The target, uracil-DNA glycosylase (possibly a single domain of it): MTTCKWFAVCPMRRYYEQGKLDQKWIENYCKGDNQNCQRYQMEENGEPHPDYMLPDGSLDESLKKNI

The starting binder, a nanobody of 126 residues: QVQLVESGGGLVQPGGSLRLSCAASGFTLDFDGGVYMGWFRQAPGQGLEAVAAISDSGGSTYYADSVKGRFTISRDNSKNTLYLQMNSLRAEDTAVYYCAAFILDLDEDYMRRHYWGQGTLVTVSS

Predicted complex (target, then binder):
Amino acid sequence: MTTCKWFAVCPMRRYYEQGKLDQKWIENYCKGDNQNCQRYQMEENGEPHPDYMLPDGSLDESLKKNI
Amino acid sequence: QVQLVESGGGLVQPGGSLRLSCAASGFTLDFDGGVYMGWFRQAPGQGLEAVAAISDSGGSTYYADSVKGRFTISRDNSKNTLYLQMNSLRAEDTAVYYCAAFILDLDEDYMRRHYWGQGTLVTVSS
Repeated sequence: MTTCKWFAVCPMRRYYEQGKLDQKWIENYCKGDNQNCQRYQMEENGEPHPDYMLPDGSLDESLKKNI
Repeated sequence: QVQLVESGGGLVQPGGSLRLSCAASGFTLDFDGGVYMGWFRQAPGQGLEAVAAISDSGGSTYYADSVKGRFTISRDNSKNTLYLQMNSLRAEDTAVYYCAAFILDLDEDYMRRHYWGQGTLVTVSS
């Protein structure tokens, strides 16, 4: 599988680089089965989704930025 | 009212160069994770392809393999403008090029809003 075309503009990349996201998400979705990623599907359909939504569609609110 | 206005497209011979500009208004190029920007393109009868992107955290850039070493994404904060320098152009680079911004909306539960320009046509042909 190739790297997801949205990867450079996806918050999952940034969370991973900050040590806030387990590497398995990147390996299984962003650099793996992109089409099974809920974030990818929503990007392709133009559907808004929060930055803290994981590739499986679950929400991890610990990823929210503090202001 | 976020606006993105592309310019700089046109007809160019193979091996030539063009520089695309994307004038942004309605937001500042904010680089603390609030704004991602990039260039996308669509050739006739093809799907949308990511060309290059710049994230605001640390100035990281992304390039599609097909353009690496030939295209450079950059920005000028004083002009609120994103650029794509395209060198060594090939016929397969012919497409409508779109500037896009992906802006975090903290007031809407961290939704990232997408904004697109109208596109600028690049034709690479003898």

Let's look at the site, numbering each chain sequentially rather than by an antibody scheme. On the target, Trp6, Ala8, Val9 and Pro11 formed a hydrophobic patch, followed by a helical stretch bearing Arg13, Arg14 and Glu17. The binder covered the patch with Tyr36, Phe40, Ala53, Tyr62, Phe102 and Trp116. Its CDR3 loop also reached the target's Glu43, the loop from Pro48 to Tyr52, and Lys64 and Ile67 near the chain's end.

Every structure and binding change here was computed, and none was measured.

## Step 1: Y36D

With Y36D in CDR1, computed binding went down. The binder's tyrosine had rested against target Val9 and Pro11, and with aspartate the binder could not be placed reliably. Trading a broad ring for a short, charged group probably suited that hydrophobic patch poorly.

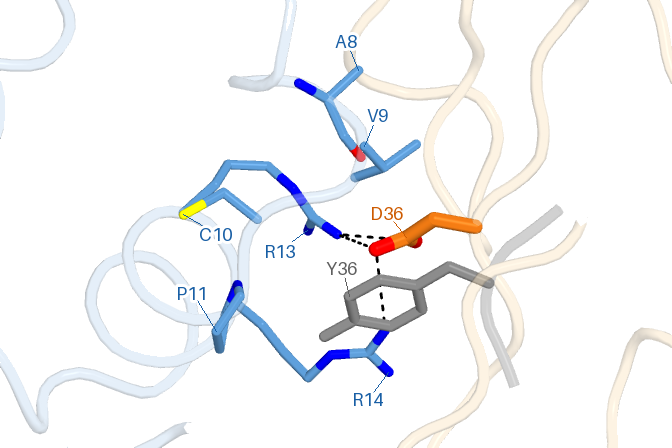
Y36D is shown with the old side chain gray, the new one orange and target residues blue, including Val9, Pro11 and Arg14. Dashes in these pictures mark polar contacts in a single prediction; some don't hold up in repeat predictions, and the text doesn't count them.

## Step 2: S57D and Y110G

Pairing S57D with Y110G lowered computed binding. Binder Asp57 only grazed target Arg14. Gly110 kept the backbone hydrogen bond to target Asp51 but lost the tyrosine's packing on Tyr52 and Lys64, and the binder's Leu104 and Asp109 shed contacts too. The missing ring was the likelier cause, though neither substitution was tested alone.

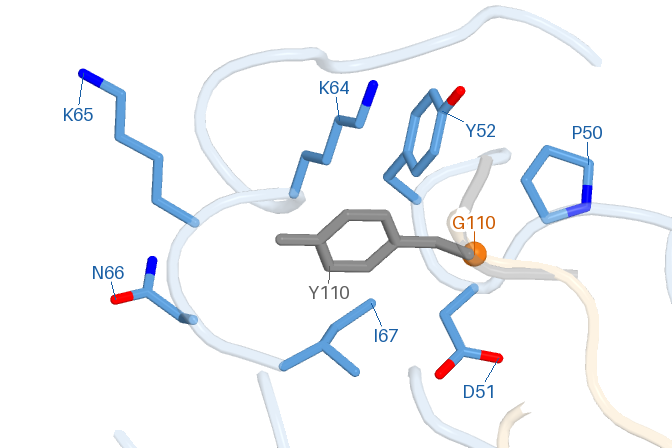
Y110G is shown beside target Asp51, Tyr52 and Lys64.

## Step 3: L106Q and Y110D

L106Q and Y110D, both in CDR3, sent computed binding down. Binder position 106 switched from target Ile67 to Lys65. Asp110 kept its contacts with target Asp51 and Tyr52 and hydrogen-bonded to the Lys65 backbone, but no longer lay against Lys64. The new polar contact may not have repaid the lost nonpolar surface.

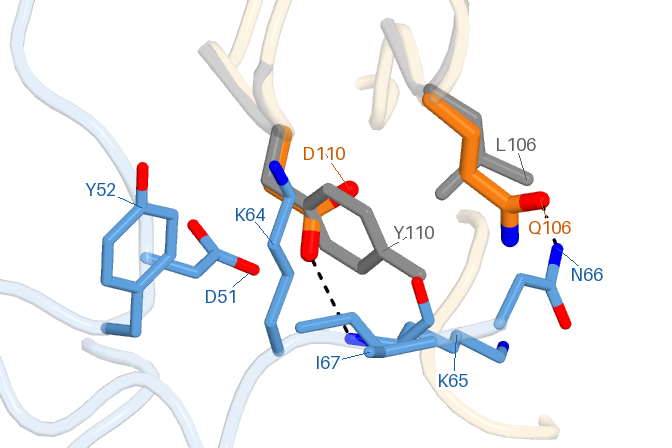
Y110D and L106Q appear with target Tyr52, Lys64, Lys65 and Ile67.

## Step 4: D32E and D109L

After D32E and D109L, computed binding fell, and no dependable bound arrangement emerged. Binder Asp32 had lacked a stable partner, whereas Asp109 had hydrogen-bonded to target Tyr52 and formed a salt bridge with Lys64. Leucine could do neither, which made it the stronger suspect.

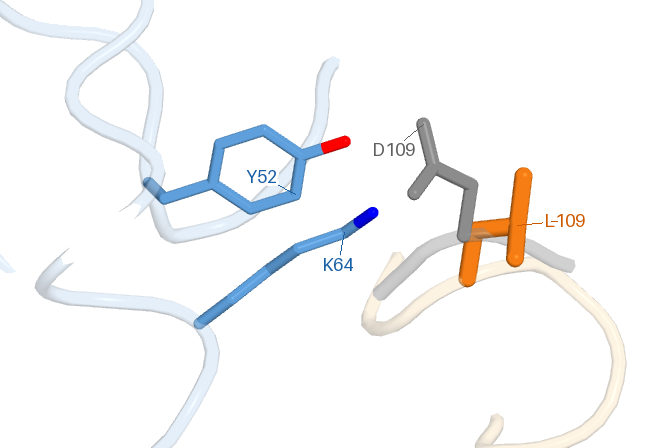
D109L is drawn with target Tyr52 and Lys64.

## Step 5: G33Y and Y110G

G33Y came together with Y110G, and computed binding dropped. The binder's new Tyr33 found no lasting contact, while Gly110 again held target Asp51 through the backbone and gave up Tyr52 and Lys64. Two losing pairs now shared Y110G, suggesting that the ring mattered.

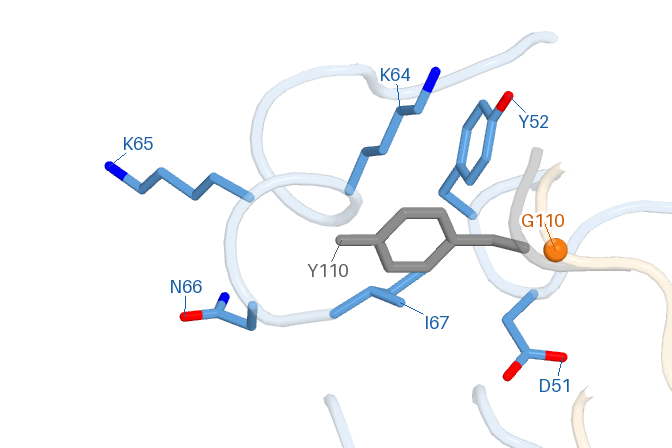
Y110G appears among target Asp51, Tyr52, Lys64 and Ile67.

## Step 6: Y36H and S57D

Y36H plus S57D reduced computed binding. The modelled complex was too uncertain for its contacts to be read. Histidine, smaller and more polar than tyrosine, may have covered target Val9 and Pro11 less well, but its effect could not be separated from that of S57D.

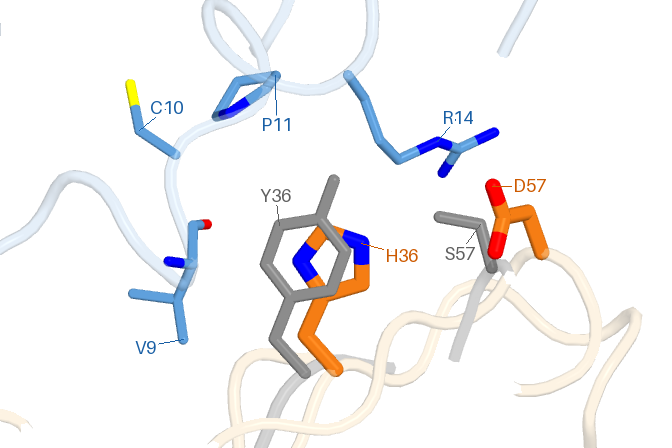
Y36H and S57D are shown with target Val9, Pro11 and Arg14.

## Step 7: M111V

With M111V in CDR3, computed binding went up, and this became the working design. The binder's methionine had stretched across target Pro48, His49 and Pro50, while valine touched just Pro48 and His49. Contacts alone did not explain the gain. Perhaps a short, branched side chain gave up less freedom on binding than a flexible methionine.

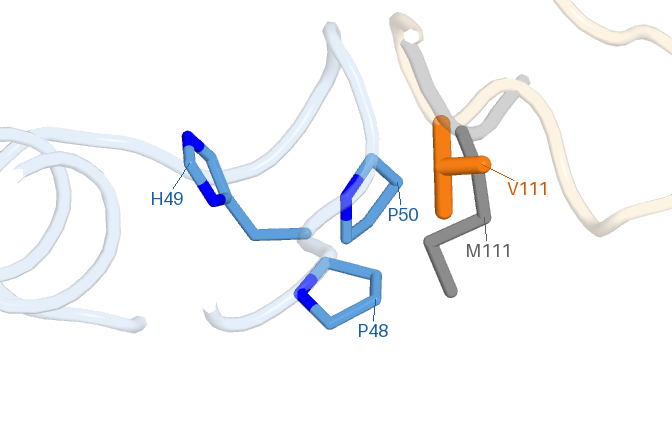
M111V is drawn beside target Pro48, His49 and Pro50.

## Step 8: F102Y

Adding a hydroxyl in CDR3 through F102Y brought computed binding down. The binder's ring still sat on target Trp6 and Val9 and gained a hydrogen bond to Glu43. Elsewhere, binder Val111 reached target Pro50, while binder Leu104 left target Asp51. Stripping water from the hydroxyl may have cost more than the new bond returned.

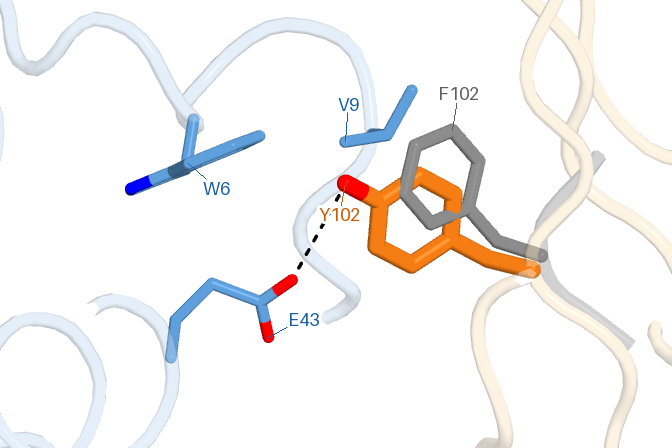
F102Y appears with target Trp6, Val9 and Glu43.

## Step 9: V111T and H114F

When V111T and H114F were combined, computed binding declined. Binder Thr111 touched target Pro48 and His49 as valine had, though with a more polar surface. Phe114 leaned on target Trp6 and Glu43 but could not make histidine's hydrogen bond to the glutamate. Either change could have been responsible.

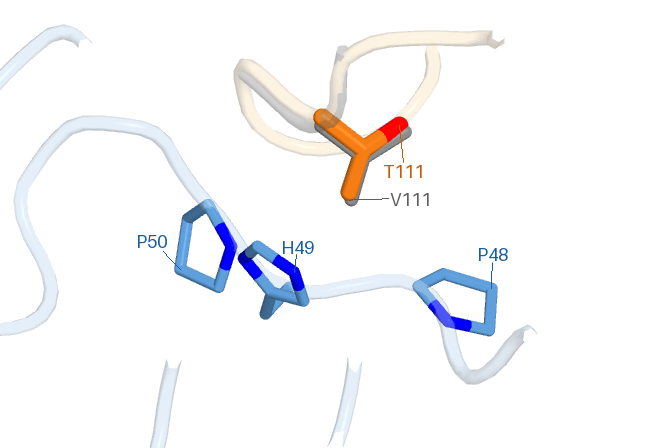
V111T is shown against target Pro48, His49 and Pro50.

## Step 10: R113K

R113K left computed binding about the same, and it was not kept at this step. The CDR3 arginine had only brushed target Pro48, and lysine made no persistent contact. That fitted a peripheral position whose positive charge was preserved.

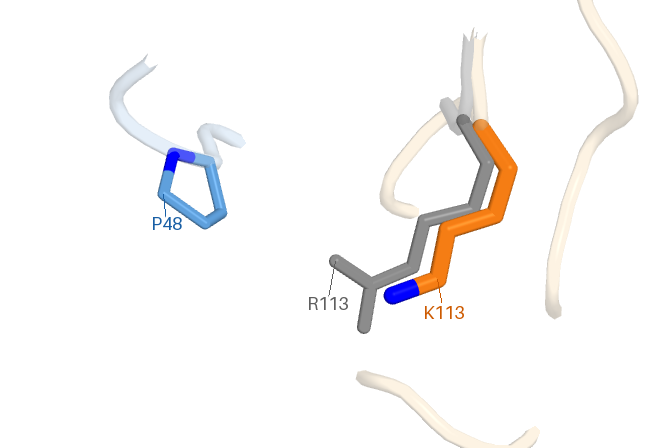
R113K is drawn with target Pro48.

## Step 11: Y36H and S57D

Y36H and S57D returned, now alongside Val111, and computed binding went down. In the working design, binder Tyr36 had covered target Val9, Pro11 and Arg14. His36 hydrogen-bonded to the Val9 backbone and to Arg14 but packed only against Arg14, and binder Asp57 found no regular partner. Polar bonds seemed a poor exchange for hydrophobic cover.

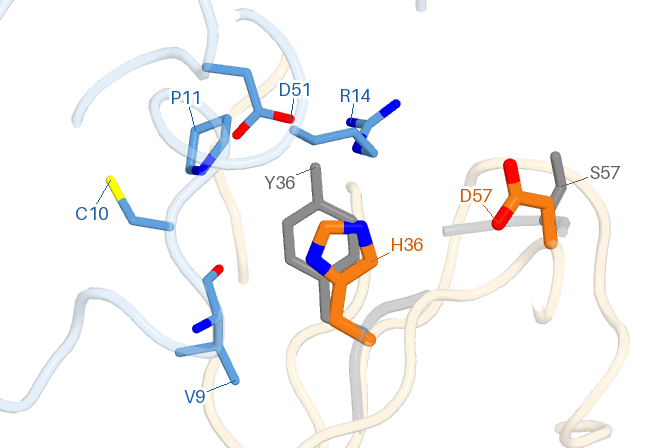
Y36H and S57D appear with target Val9, Pro11, Arg14 and Asp51.

## Step 12: S55I and S57D

In CDR2, S55I and S57D raised computed binding, and both entered the working design. Binder Ser55 had hydrogen-bonded to target Arg13, whereas Ile55 lay against Arg14, whose long side chain offered nonpolar surface as well as charge. Binder Asp57 had no consistent contact, so isoleucine was the more plausible contributor, although it was never tested alone.

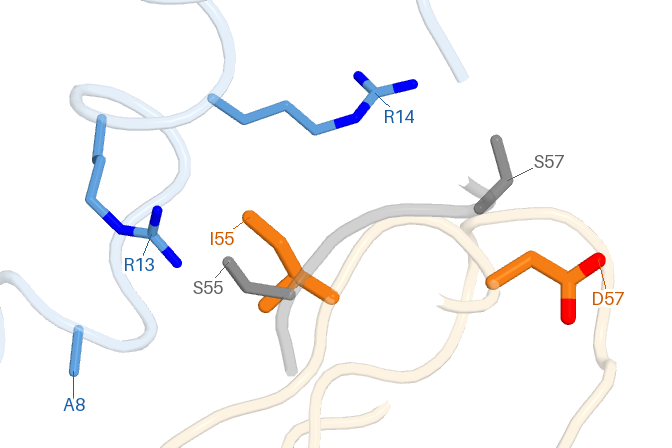
S55I and S57D are shown near target Ala8, Arg13 and Arg14.

## Step 13: S60L and R113K

With S60L and R113K, computed binding rose, and both were carried forward. In CDR2, Leu60 replaced serine's hydrogen bonds to target Arg13 and Glu17 with packing against Glu17. The backbone of binder Ile55 gained a hydrogen bond to target Arg14, while binder Asp56 and Tyr62 lost contacts with that helix. Binder Lys113 held no steady contact and had been neutral alone, which pointed toward leucine. Serine's bonds may have been worth little in competition with water.

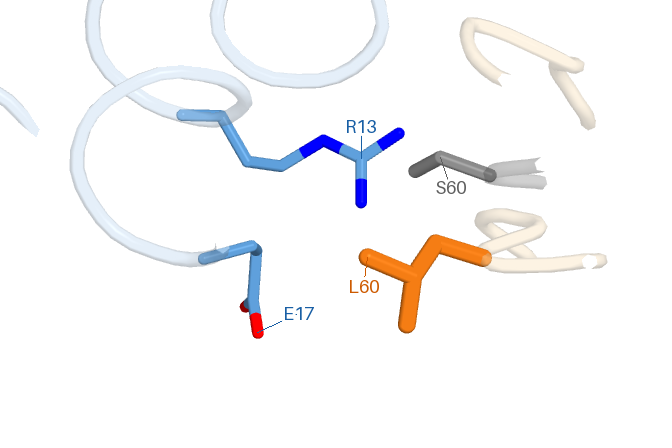
S60L is drawn beside target Arg13 and Glu17.

## Step 14: V111Y

The substitution V111Y lowered computed binding. Binder Val111 had by now touched only target Pro48, and tyrosine added His49. However, binder Leu104 and Asp109 lost their packing on target Asp51 and Tyr52, respectively. The bulky ring may have disturbed the seating of CDR3.

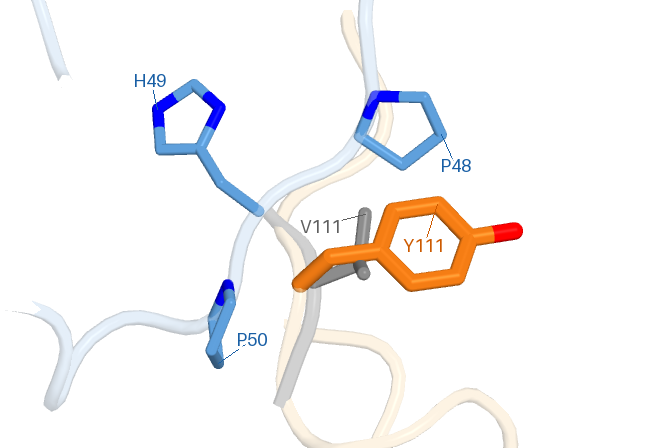
V111Y appears with target Pro48, His49 and Pro50.

## Step 15: Y36I and Y110V

Y36I and Y110V replaced two rings at once, and computed binding fell sharply. Binder Ile36 kept target Val9 but lost Pro11 and Arg14. Binder Val110 still met target Asp51, Tyr52 and Lys64, but not Ile67. The binder also lost its Ile55 backbone bond and Leu104 packing. Hydrophobicity without a ring's reach was apparently insufficient, though each substitution's share was unknown.

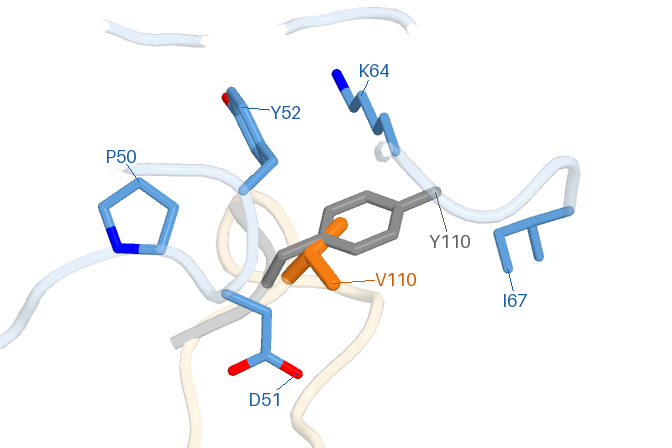
Y110V is shown among target Asp51, Tyr52, Lys64 and Ile67.

## Step 16: R112Y

R112Y in CDR3 drove computed binding far down. The binder's arginine had formed a salt bridge with target Asp51, whereas tyrosine merely rested against Asp51 and Pro11. New contacts from binder Phe31, Tyr62 and Leu106 did not compensate. The likely cost was leaving the target's aspartate without its positive partner.

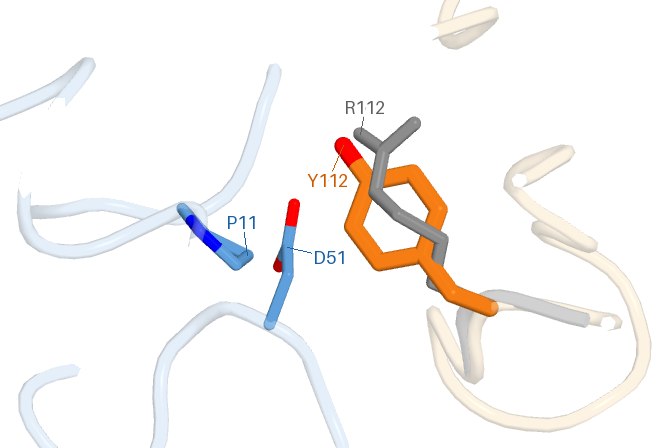
R112Y is drawn with target Pro11 and Asp51.

## Step 17: F102G

Following F102G, computed binding dropped steeply. Binder Phe102 had pressed against target Trp6 and Val9, and glycine kept neither contact. The bond from the binder's Ile55 backbone to target Arg14 also disappeared. Removing the ring probably left a gap over the hydrophobic patch and loosened CDR3.

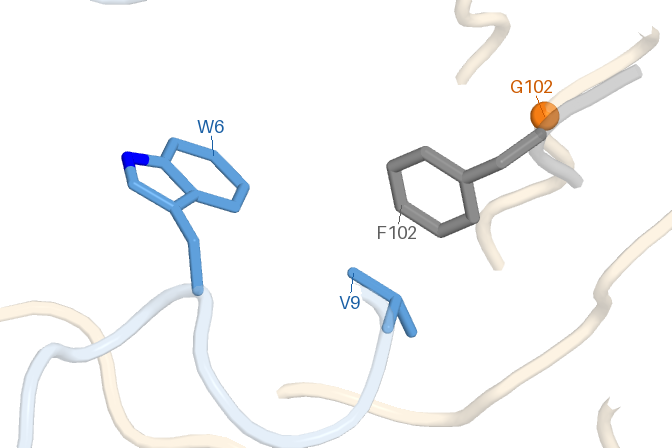
F102G appears beside target Trp6 and Val9.

## Step 18: D32Q

With D32Q in CDR1, computed binding was essentially unchanged, so the working design kept aspartate. Both side chains only skimmed target Arg14 and Ile67, suggesting that charge at this position mattered little.

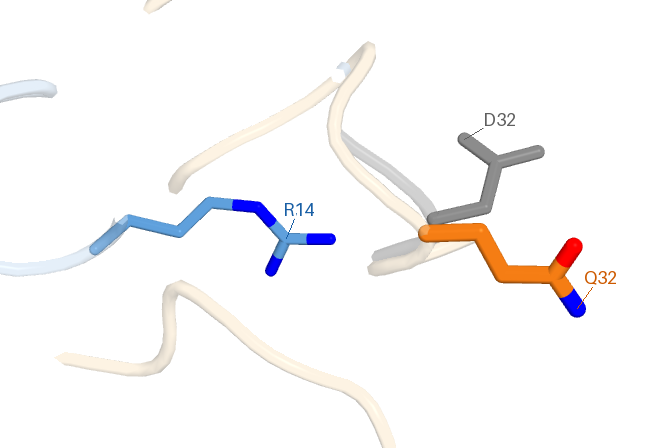
D32Q is shown with target Arg14.

## The resulting design and its lessons

The best design overall came from step 13 and carried S55I, S57D, S60L, M111V and R113K. Its computed binding was far above that of the starting nanobody, and its interface was predicted with confidence.

Its sequence: QVQLVESGGGLVQPGGSLRLSCAASGFTLDFDGGVYMGWFRQAPGQGLEAVAAIIDDGGLTYYADSVKGRFTISRDNSKNTLYLQMNSLRAEDTAVYYCAAFILDLDEDYVRKHYWGQGTLVTVSS

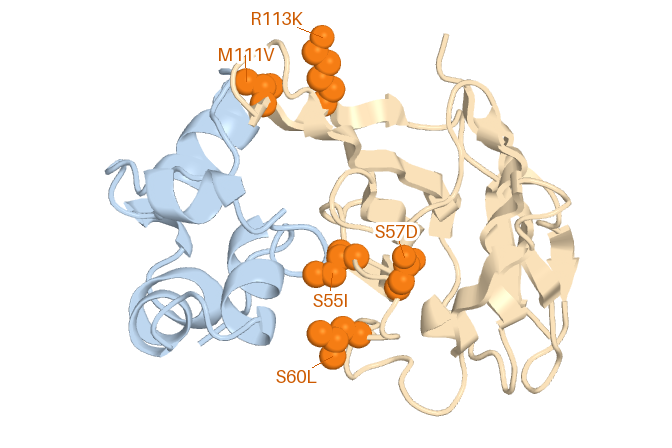
The whole final complex is shown with the target pale blue, the binder pale orange and side chains that differ from the start as orange spheres.

So what did this target want? Over its hydrophobic patch, the predictions favored aromatic rings, especially the binder's Tyr36 and Phe102, surrounded by the untested Phe40, Ala53, Tyr62 and Trp116. In CDR3 they favored Arg112 opposite target Asp51 and a compact valine at 111 against target Pro48. Paired substitutions also suggested keeping binder Tyr110 and Asp109 against target Tyr52 and Lys64, and possibly binder His114 for its hydrogen bond to target Glu43. Along the target's helix, they leaned toward aliphatic side chains, with binder Ile55 on target Arg13 and Arg14 and binder Leu60 on target Glu17.

The predictions argued against shrinking those rings, removing the salt bridges, adding a hydroxyl at binder position 102 or putting a bulky residue at 111. They favored well-fitted packing and paired charges, and an added hydrogen bond was no guarantee that computed binding would go up.